# Reading an antibody interface with RsfS, mutant by mutant

The target is ribosomal silencing factor RsfS from Actinomycetota: MSHSSKSTDVVLEAAAAASSKKAERIEILDVSSLLVITDHFLICSGNTERQVRGISDEIERKLREERGLKPARREGERESRWIVLDFVDFVVHVFHEEERDYYDLERLWSDAPKVPFEDVWEGTDESAAAEATQAS

The starting binder is an antibody Fv: VH: EVQLVQSGAEVKKPGASVKVSCKASGYTFTDYDMHWVRQAPGQGLEWMGRIDPKRGNTNYAQKFQGRVTMTRDTSISTAYMELSRLRSDDTAVYYCARHPFDYWGQGTLVTVSS VL: QSVLTQPPSVSEAPRQRVTISCSGSSSIGWYALFHWYQQLPGKAPKLLIYYDVRRPAGVSDRFSGSKSGTSASLAISGLQSEDEADYYCAAMGPSTHTWVFGGGTKLTVL

Predicted structure:
Amino acid sequence: MSHSSKSTDVVLEAAAAASSKKAERIEILDVSSLLVITDHFLICSGNTERQVRGISDEIERKLREERGLKPARREGERESRWIVLDFVDFVVHVFHEEERDYYDLERLWSDAPKVPFEDVWEGTDESAAAEATQAS
Amino acid sequence: EVQLVQSGAEVKKPGASVKVSCKASGYTFTDYDMHWVRQAPGQGLEWMGRIDPKRGNTNYAQKFQGRVTMTRDTSISTAYMELSRLRSDDTAVYYCARHPFDYWGQGTLVTVSS
Amino acid sequence: QSVLTQPPSVSEAPRQRVTISCSGSSSIGWYALFHWYQQLPGKAPKLLIYYDVRRPAGVSDRFSGSKSGTSASLAISGLQSEDEADYYCAAMGPSTHTWVFGGGTKLTVL
Repeated sequence: MSHSSKSTDVVLEAAAAASSKKAERIEILDVSSLLVITDHFLICSGNTERQVRGISDEIERKLREERGLKPARREGERESRWIVLDFVDFVVHVFHEEERDYYDLERLWSDAPKVPFEDVWEGTDESAAAEATQAS
Repeated sequence: EVQLVQSGAEVKKPGASVKVSCKASGYTFTDYDMHWVRQAPGQGLEWMGRIDPKRGNTNYAQKFQGRVTMTRDTSISTAYMELSRLRSDDTAVYYCARHPFDYWGQGTLVTVSS
Repeated sequence: QSVLTQPPSVSEAPRQRVTISCSGSSSIGWYALFHWYQQLPGKAPKLLIYYDVRRPAGVSDRFSGSKSGTSASLAISGLQSEDEADYYCAAMGPSTHTWVFGGGTKLTVL
């Protein structure tokens, strides 16, 4: 388990919060060499607008309670098809699954390294355990 | 090489419909949304809508909702835009463009005159 | 209103630098991503800048993009007569749900 960056530790905690609400396709992009304004993107999906809102709310709640962090900005909550939570050092994107491929932020940032993250809802226990032992 | 080749110019009367085609080559057609954008003479670009060619679902600009239909045929890598109840102010060059607008068709002039 | 506002025209002398602005209304959103297009007379638009600052392969480094809040700018340095064209910004983001285009800016190289 790596503690080489405060932003990395916090974004992994946000990803775990997303996972606890059964978010799908959880990806963390290290954009620190590509952008001045932020270090990481956390990108994930929900199957319904209600689940998208629930994922976003849990990320906010978890980081507030564990880290005293609030997003500096948020957008997209009204329709809950693409919600942005901007924590300055990293930015969270929560998509409805139907919109995810249309906006395709991973492809647009395909030259950004990925931070490994174990997602217990998308794999077998063996697959999830393998991802959990990696550090970026 | 990515190419988008559109059908030829059309002349229509008010009240008619027009269907413009856009044949894609040089990439996997179902991997990228297709946009439709029009440009009236001497005017700027106006987004009309998009289609996801894999799923067939669409998203239309509000102005065109109820008059535009976007479809595709994945077996021939071709997208279609049909605009109904044409008016003279629908006279424009109509473009298809691959998301994220990195490749554009050559444009199709549709003239609506009585 | 979800409108991107560009000046209708700009002009500048050869070899100079020009900046074309694209001002977004508050409804465009802070996380809108901006593209810039060049349209030569009689031609389809060509992508110059995507996602605020990135240049596609084959686009000269004389073209650069920037973003500040809900506004974007295209800069063209070392102006040449072939840069005379219409320039459009476009944006999409969590608040727009669709792509929106600016009204375009005609660049004249004097």

Binder residues always carry VH or VL here, and all others belong to the target. Numbering runs sequentially along each chain and follows no antibody scheme.

The site has a helical part, including Y102, Y103 and L108, and a strand surface, including R73, E75, W82, V84 and D86. At the start, VH gathers around Y102, while VL reaches across both parts.

All structures and changes in binding come from prediction, with nothing measured. Each mutant is built from and compared with the incumbent, the best design so far.

## VH D31→L and VL Y31→K

VH D31 has no steady partner. VL Y31 lies against R73, E75, V84 and D86, hydrogen-bonding to D86 and, through its backbone, to E75. Do these mutations affect binding?

Result: They seem to, as predicted binding weakens sharply. No reliable pose emerges. Lysine might suit the nearby acids, but probably cannot replace a ring's flat surface.

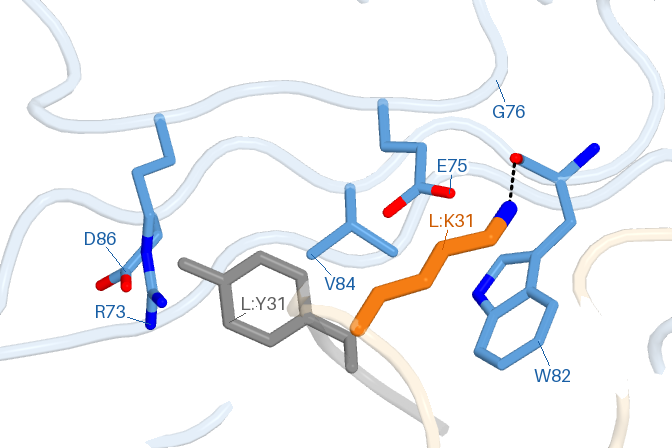
VL Y31→K near R73, E75, V84 and D86, with the old side chain gray, the new one orange and target residues blue. Only one of the repeated predictions is pictured each time, with dashes for its possible hydrogen bonds; some don't hold up in repeat predictions, and the text doesn't count them.

## VL G29→L and VL W30→M

VL G29 grazes E75. VL W30 rests against R73, and its backbone hydrogen-bonds to E75. Would a colleague be right to expect poorer binding?

Result: Yes, much poorer in the prediction. The binder cannot be placed with confidence. Glycine may allow a bend that leucine resists, or R73 may need an aromatic partner.

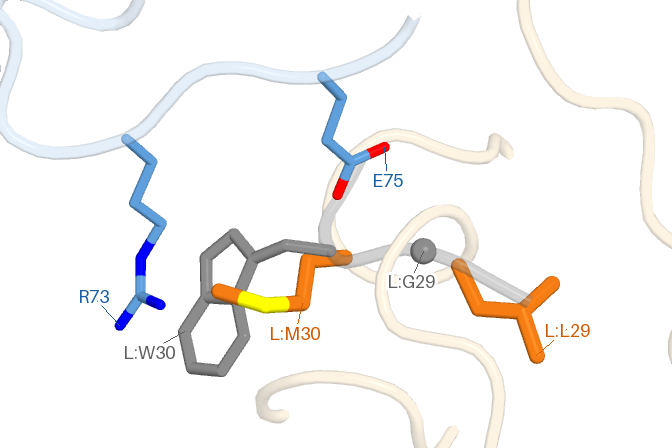
VL G29→L and VL W30→M beside R73 and E75, overlaid on the incumbent's pose.

## VL Y31→V and VL R54→T

VL Y31 sits on the strand surface, while VL R54 only brushes L108 and W109. Do the smaller residues weaken or strengthen binding?

Result: They are predicted to weaken it greatly. The pose becomes uncertain. Valine lacks the reach and polar group to bond with D86, though the threonine may share the blame.

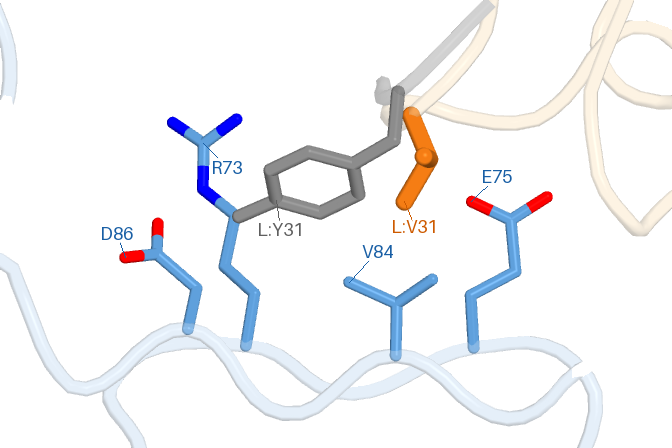
VL Y31→V beside R73, E75, V84 and D86.

## VL W30→F and VL Y51→H

VL W30 leans on R73, and VL Y51 on L108. Gain, loss or no change?

Result: Essentially no change is predicted, and the incumbent stays. VL F30 keeps R73 and the backbone bond to E75, adding I37. VL H51 trades L108 for Y103, hydrogen-bonding to its backbone, and VL Y31 picks up V91. Both positions seem to tolerate another ring, although opposing effects could cancel.

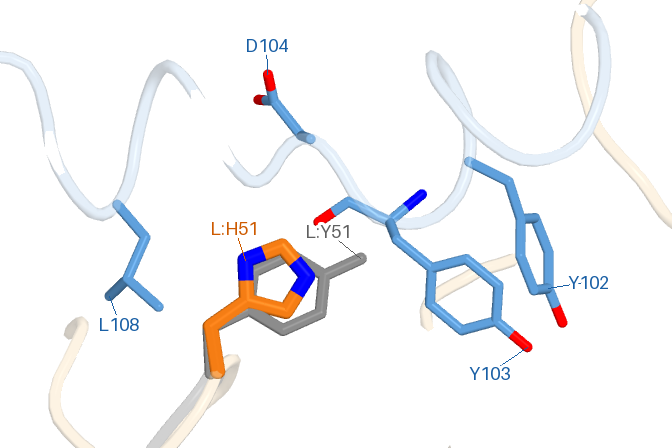
VL Y51→H near Y102, Y103 and L108, with the old binder overlaid on the new pose.

## VL G29→D and VL W30→P

VL G29 lies at the edge of E75, to which VL W30 makes its backbone bond. Does this pair affect binding?

Result: Apparently so, with far weaker predicted binding. No dependable pose remains. Proline has no backbone NH to donate and no aromatic face for R73, while aspartate may be repelled by E75.

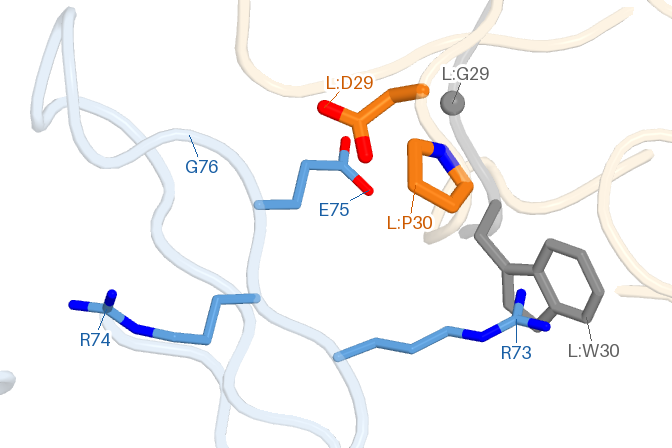
VL G29→D and VL W30→P near R73 and E75.

## VL Y31→H and VL H97→R

VL Y31 bonds to E75 and D86, and VL H97 touches E79. Is a colleague right to suspect that this mutant binds more poorly?

Result: No, it is predicted to bind more strongly and becomes the incumbent. VL H31 retains both hydrogen bonds and the V84 contact, exchanging R73 for V91. VL R97 forms salt bridges with E79 and E99, despite lying near the positive R81. These charge pairs plausibly help, but neither mutation is tested alone.

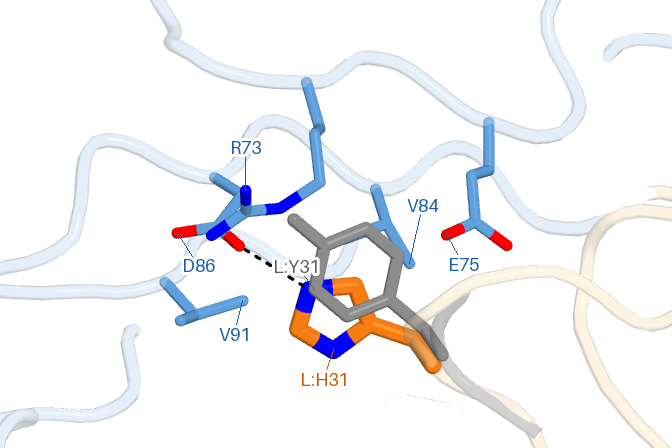
VL Y31→H among R73, E75, V84, D86 and V91.

## VL Y51→E and VL R54→P

In the new incumbent, VL Y51 touches L108 and bonds to the Y103 backbone. VL R54 lies against L108, bonds to its backbone and pairs with D111. Weaker or stronger?

Result: Much weaker, by prediction. The model finds no convincing pose. Glutamate probably suits this hydrophobic patch poorly, and proline cannot make the salt bridge.

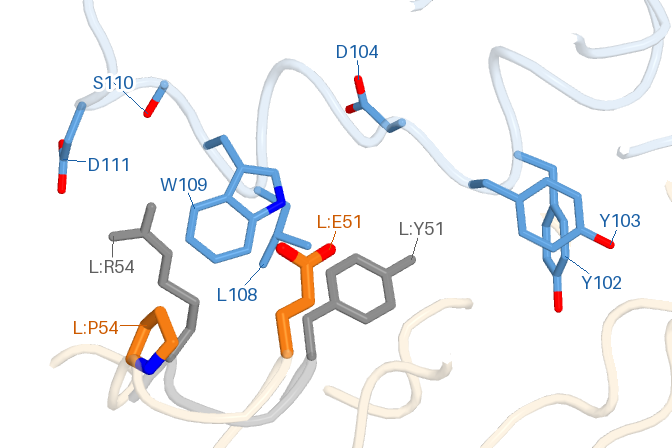
VL Y51→E and VL R54→P near Y103, L108 and D111, overlaid on the incumbent's pose.

## VL H31→Y and VL P94→F

VL H31 bonds to E75 and D86, while VL P94 nestles against E75, W82 and V84. Gain, loss or no change?

Result: A large predicted loss. The binder's placement is unresolved. Since the starting design accommodates VL Y31, suspicion falls on the phenylalanine, which may crowd the strands or loosen its loop.

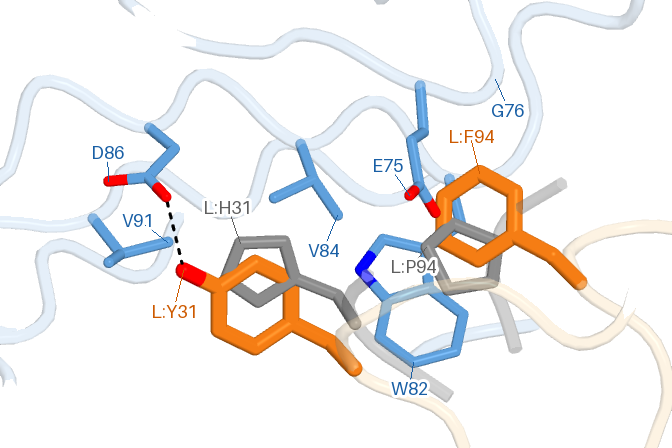
VL H31→Y and VL P94→F near E75, W82, V84 and D86.

## VL Y51→N and VL R54→S

VL Y51 and VL R54 flank L108, reaching Y103 and D111 respectively. Do these small polar replacements affect binding?

Result: They appear to, as modelled binding drops steeply. VL N51 touches L108 and W109 but lacks the Y103 bond. VL S54 has no steady contact, and VH H35 loses Y102. Giving up a ring and a salt bridge together is the likely cost.

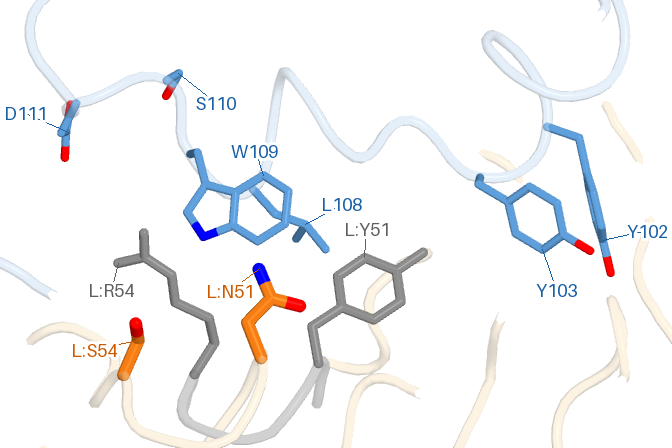
VL Y51→N and VL R54→S near Y103, L108, W109 and D111.

## VL L33→I and VL Y51→W

VL L33 skims W82 and L105. VL Y51 meets L108 and the Y103 backbone. If a colleague expects poorer binding, should you agree?

Result: No, predicted binding improves, making this the incumbent. VL I33 remains peripheral, while VL W51 gives up the Y103 bond and spreads across F41, L105, L108 and W109. Its broad ring plausibly covers this hydrophobic patch better, though the isoleucine may contribute.

Elsewhere, VH R55 gains a salt bridge to D101, VH H99 bonds to the Y103 backbone and VH P100 meets L108. VL H31 loses V91, and VL W99 loses its hydrogen bond to Y102.

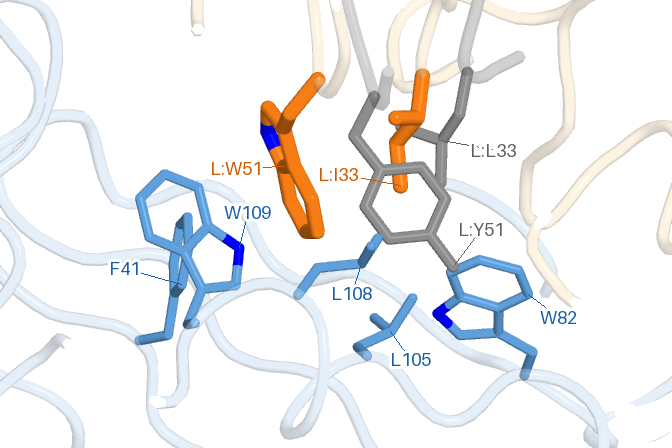
VL L33→I and VL Y51→W near F41, W82, L105, L108 and W109, with the old binder overlaid on the new pose.

## VH D33→Y and VL R97→Q

VH D33 touches Y102. VL R97 pairs with E79 and E99 and now rests against Y103. Do the mutations weaken or strengthen binding?

Result: They weaken it markedly in the model. VH Y33 keeps Y102 and bonds to the E98 backbone, but VL Q97 merely touches E79. VL H31 regains V91 while losing R73 and a bond to E75, and VH P100 leaves L108. The missing salt bridges probably outweigh the additions.

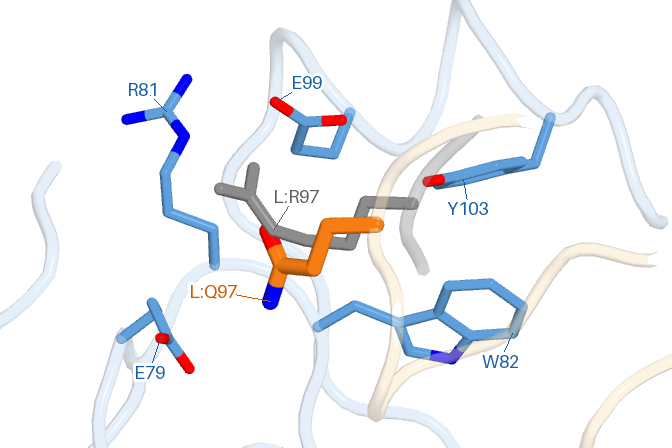
VL R97→Q near E79, R81, E99 and Y103.

## VH R50→F and VL P94→F

VH R50 lies against Y102, and VL P94 against E75, W82 and V84. Gain, loss or no change?

Result: A heavy computed loss. No trustworthy pose is found. VL F94 again looks like a poor fit, but the VH mutation could also hurt.

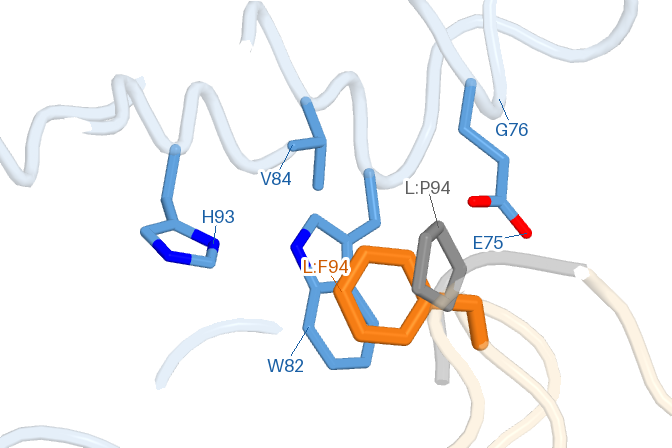
VL P94→F near E75, W82 and V84, overlaid on the incumbent's pose.

## VH R50→M and VL Y50→N

VH R50 contacts Y102, while the framework residue VL Y50 just reaches L108. Does changing them affect binding?

Result: It seems to, since predicted binding falls a long way. Both replacements keep those contacts, so local changes explain little. However, VH Y32 loses its contact and hydrogen bond with R107, and VH H99 its bond to Y103. The original residues may help position neighboring loops.

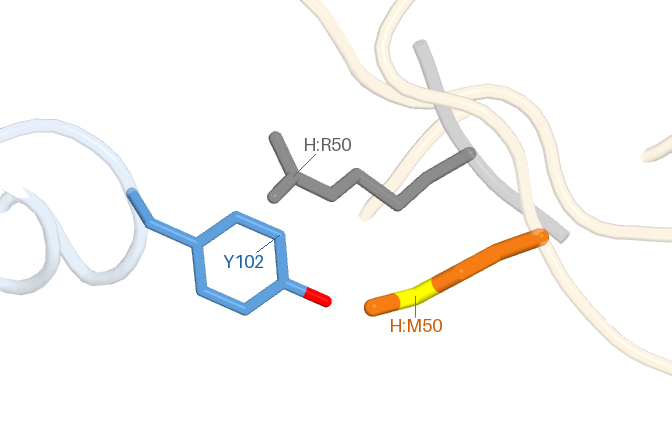
VH R50→M beside Y102.

## VH R55→S and VL P94→L

VH R55 pairs with D101, and VL P94 sits against the strands at W82. Is a colleague correct to expect weaker binding?

Result: Yes, the prediction is far weaker. The binder adopts a different pose, with VH S55 lacking a steady partner and the VL L94 backbone bonding to W109. Losing either the salt bridge or the compact proline could unsettle the earlier arrangement.

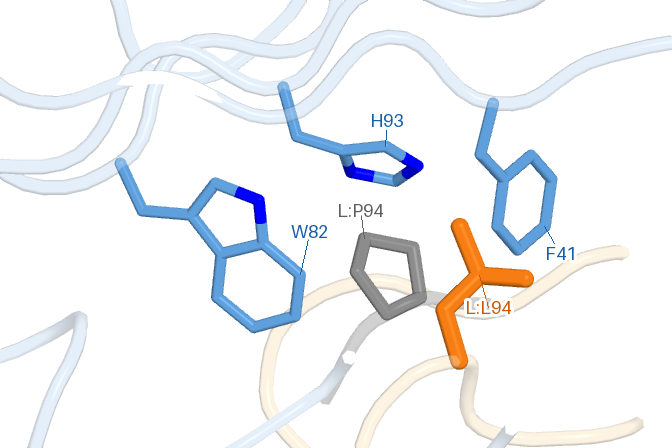
VL P94→L near F41, W82 and H93, with the old binder overlaid on the new pose.

## VL G29→L and VL G93→L

VL G29 and VL G93 make only glancing contact with E75 and W82, respectively. Does adding side chains weaken or strengthen binding?

Result: It weakens predicted binding severely. The pose is left undetermined. Even glycines with little contact may supply the room or backbone angles that their loops need.

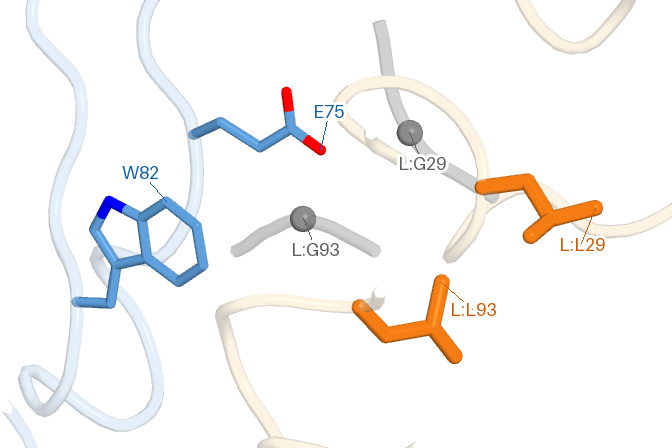
VL G29→L and VL G93→L near E75 and W82, overlaid on the incumbent's pose.

## VH R50→V and VL P94→L

VH R50 borders Y102, and VL P94 fits against E75, W82 and V84. Gain, loss or no change?

Result: The model gives a large loss. It settles on no credible pose. Valine may be too short for Y102 and leucine too bulky for the strand surface, but their effects cannot be separated.

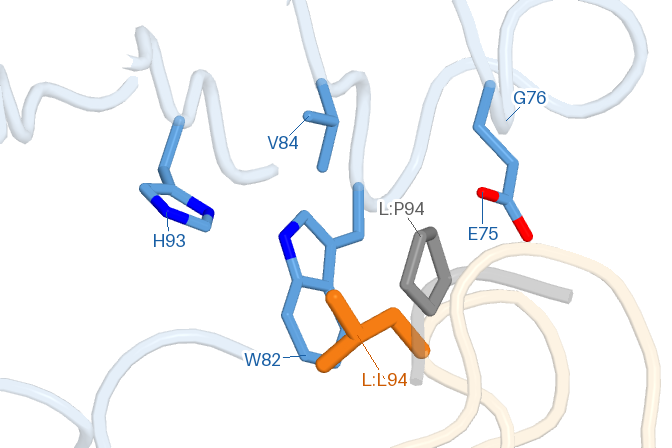
VL P94→L near E75, W82 and V84, overlaid on the incumbent's pose.

## What RsfS wants from a binder

The best design carries VL Y31→H, VL L33→I, VL Y51→W and VL H97→R. It has a confidently modelled interface and is predicted to bind far better than the start.

Its sequences are: VH: EVQLVQSGAEVKKPGASVKVSCKASGYTFTDYDMHWVRQAPGQGLEWMGRIDPKRGNTNYAQKFQGRVTMTRDTSISTAYMELSRLRSDDTAVYYCARHPFDYWGQGTLVTVSS VL: QSVLTQPPSVSEAPRQRVTISCSGSSSIGWHAIFHWYQQLPGKAPKLLIYWDVRRPAGVSDRFSGSKSGTSASLAISGLQSEDEADYYCAAMGPSTRTWVFGGGTKLTVL

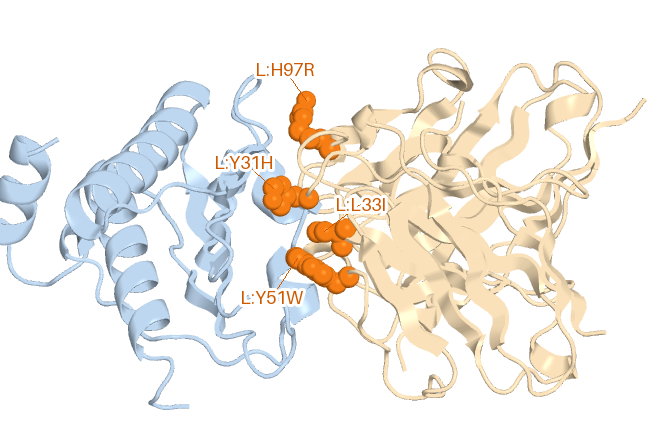
The final complex, with the target pale blue, the binder pale orange and side chains that differ from the start as orange spheres.

Because the mutations come in pairs, preferences at single positions are inferences. On the strands, the predictions favor an aromatic VL residue 30 against R73, a polar ring such as VL H31 bonding to E75 and D86, and compact VL P94 against W82 and V84. Over F41, L105, L108 and W109, they favor the broad ring of VL W51.

They also favor arginines facing the target's acids: VL R97 for E79 and E99, VL R54 for D111 and VH R55 for D101. Around Y102 and Y103, the favored design keeps VH D33, VH H35, VH R50, VH H99 and VL M92, with VH Y32 holding R107.

The predictions argue against replacing VL G29 or VL G93, enlarging VL P94, removing those arginines, or stripping the rings from VL positions 30, 31, 50 and 51.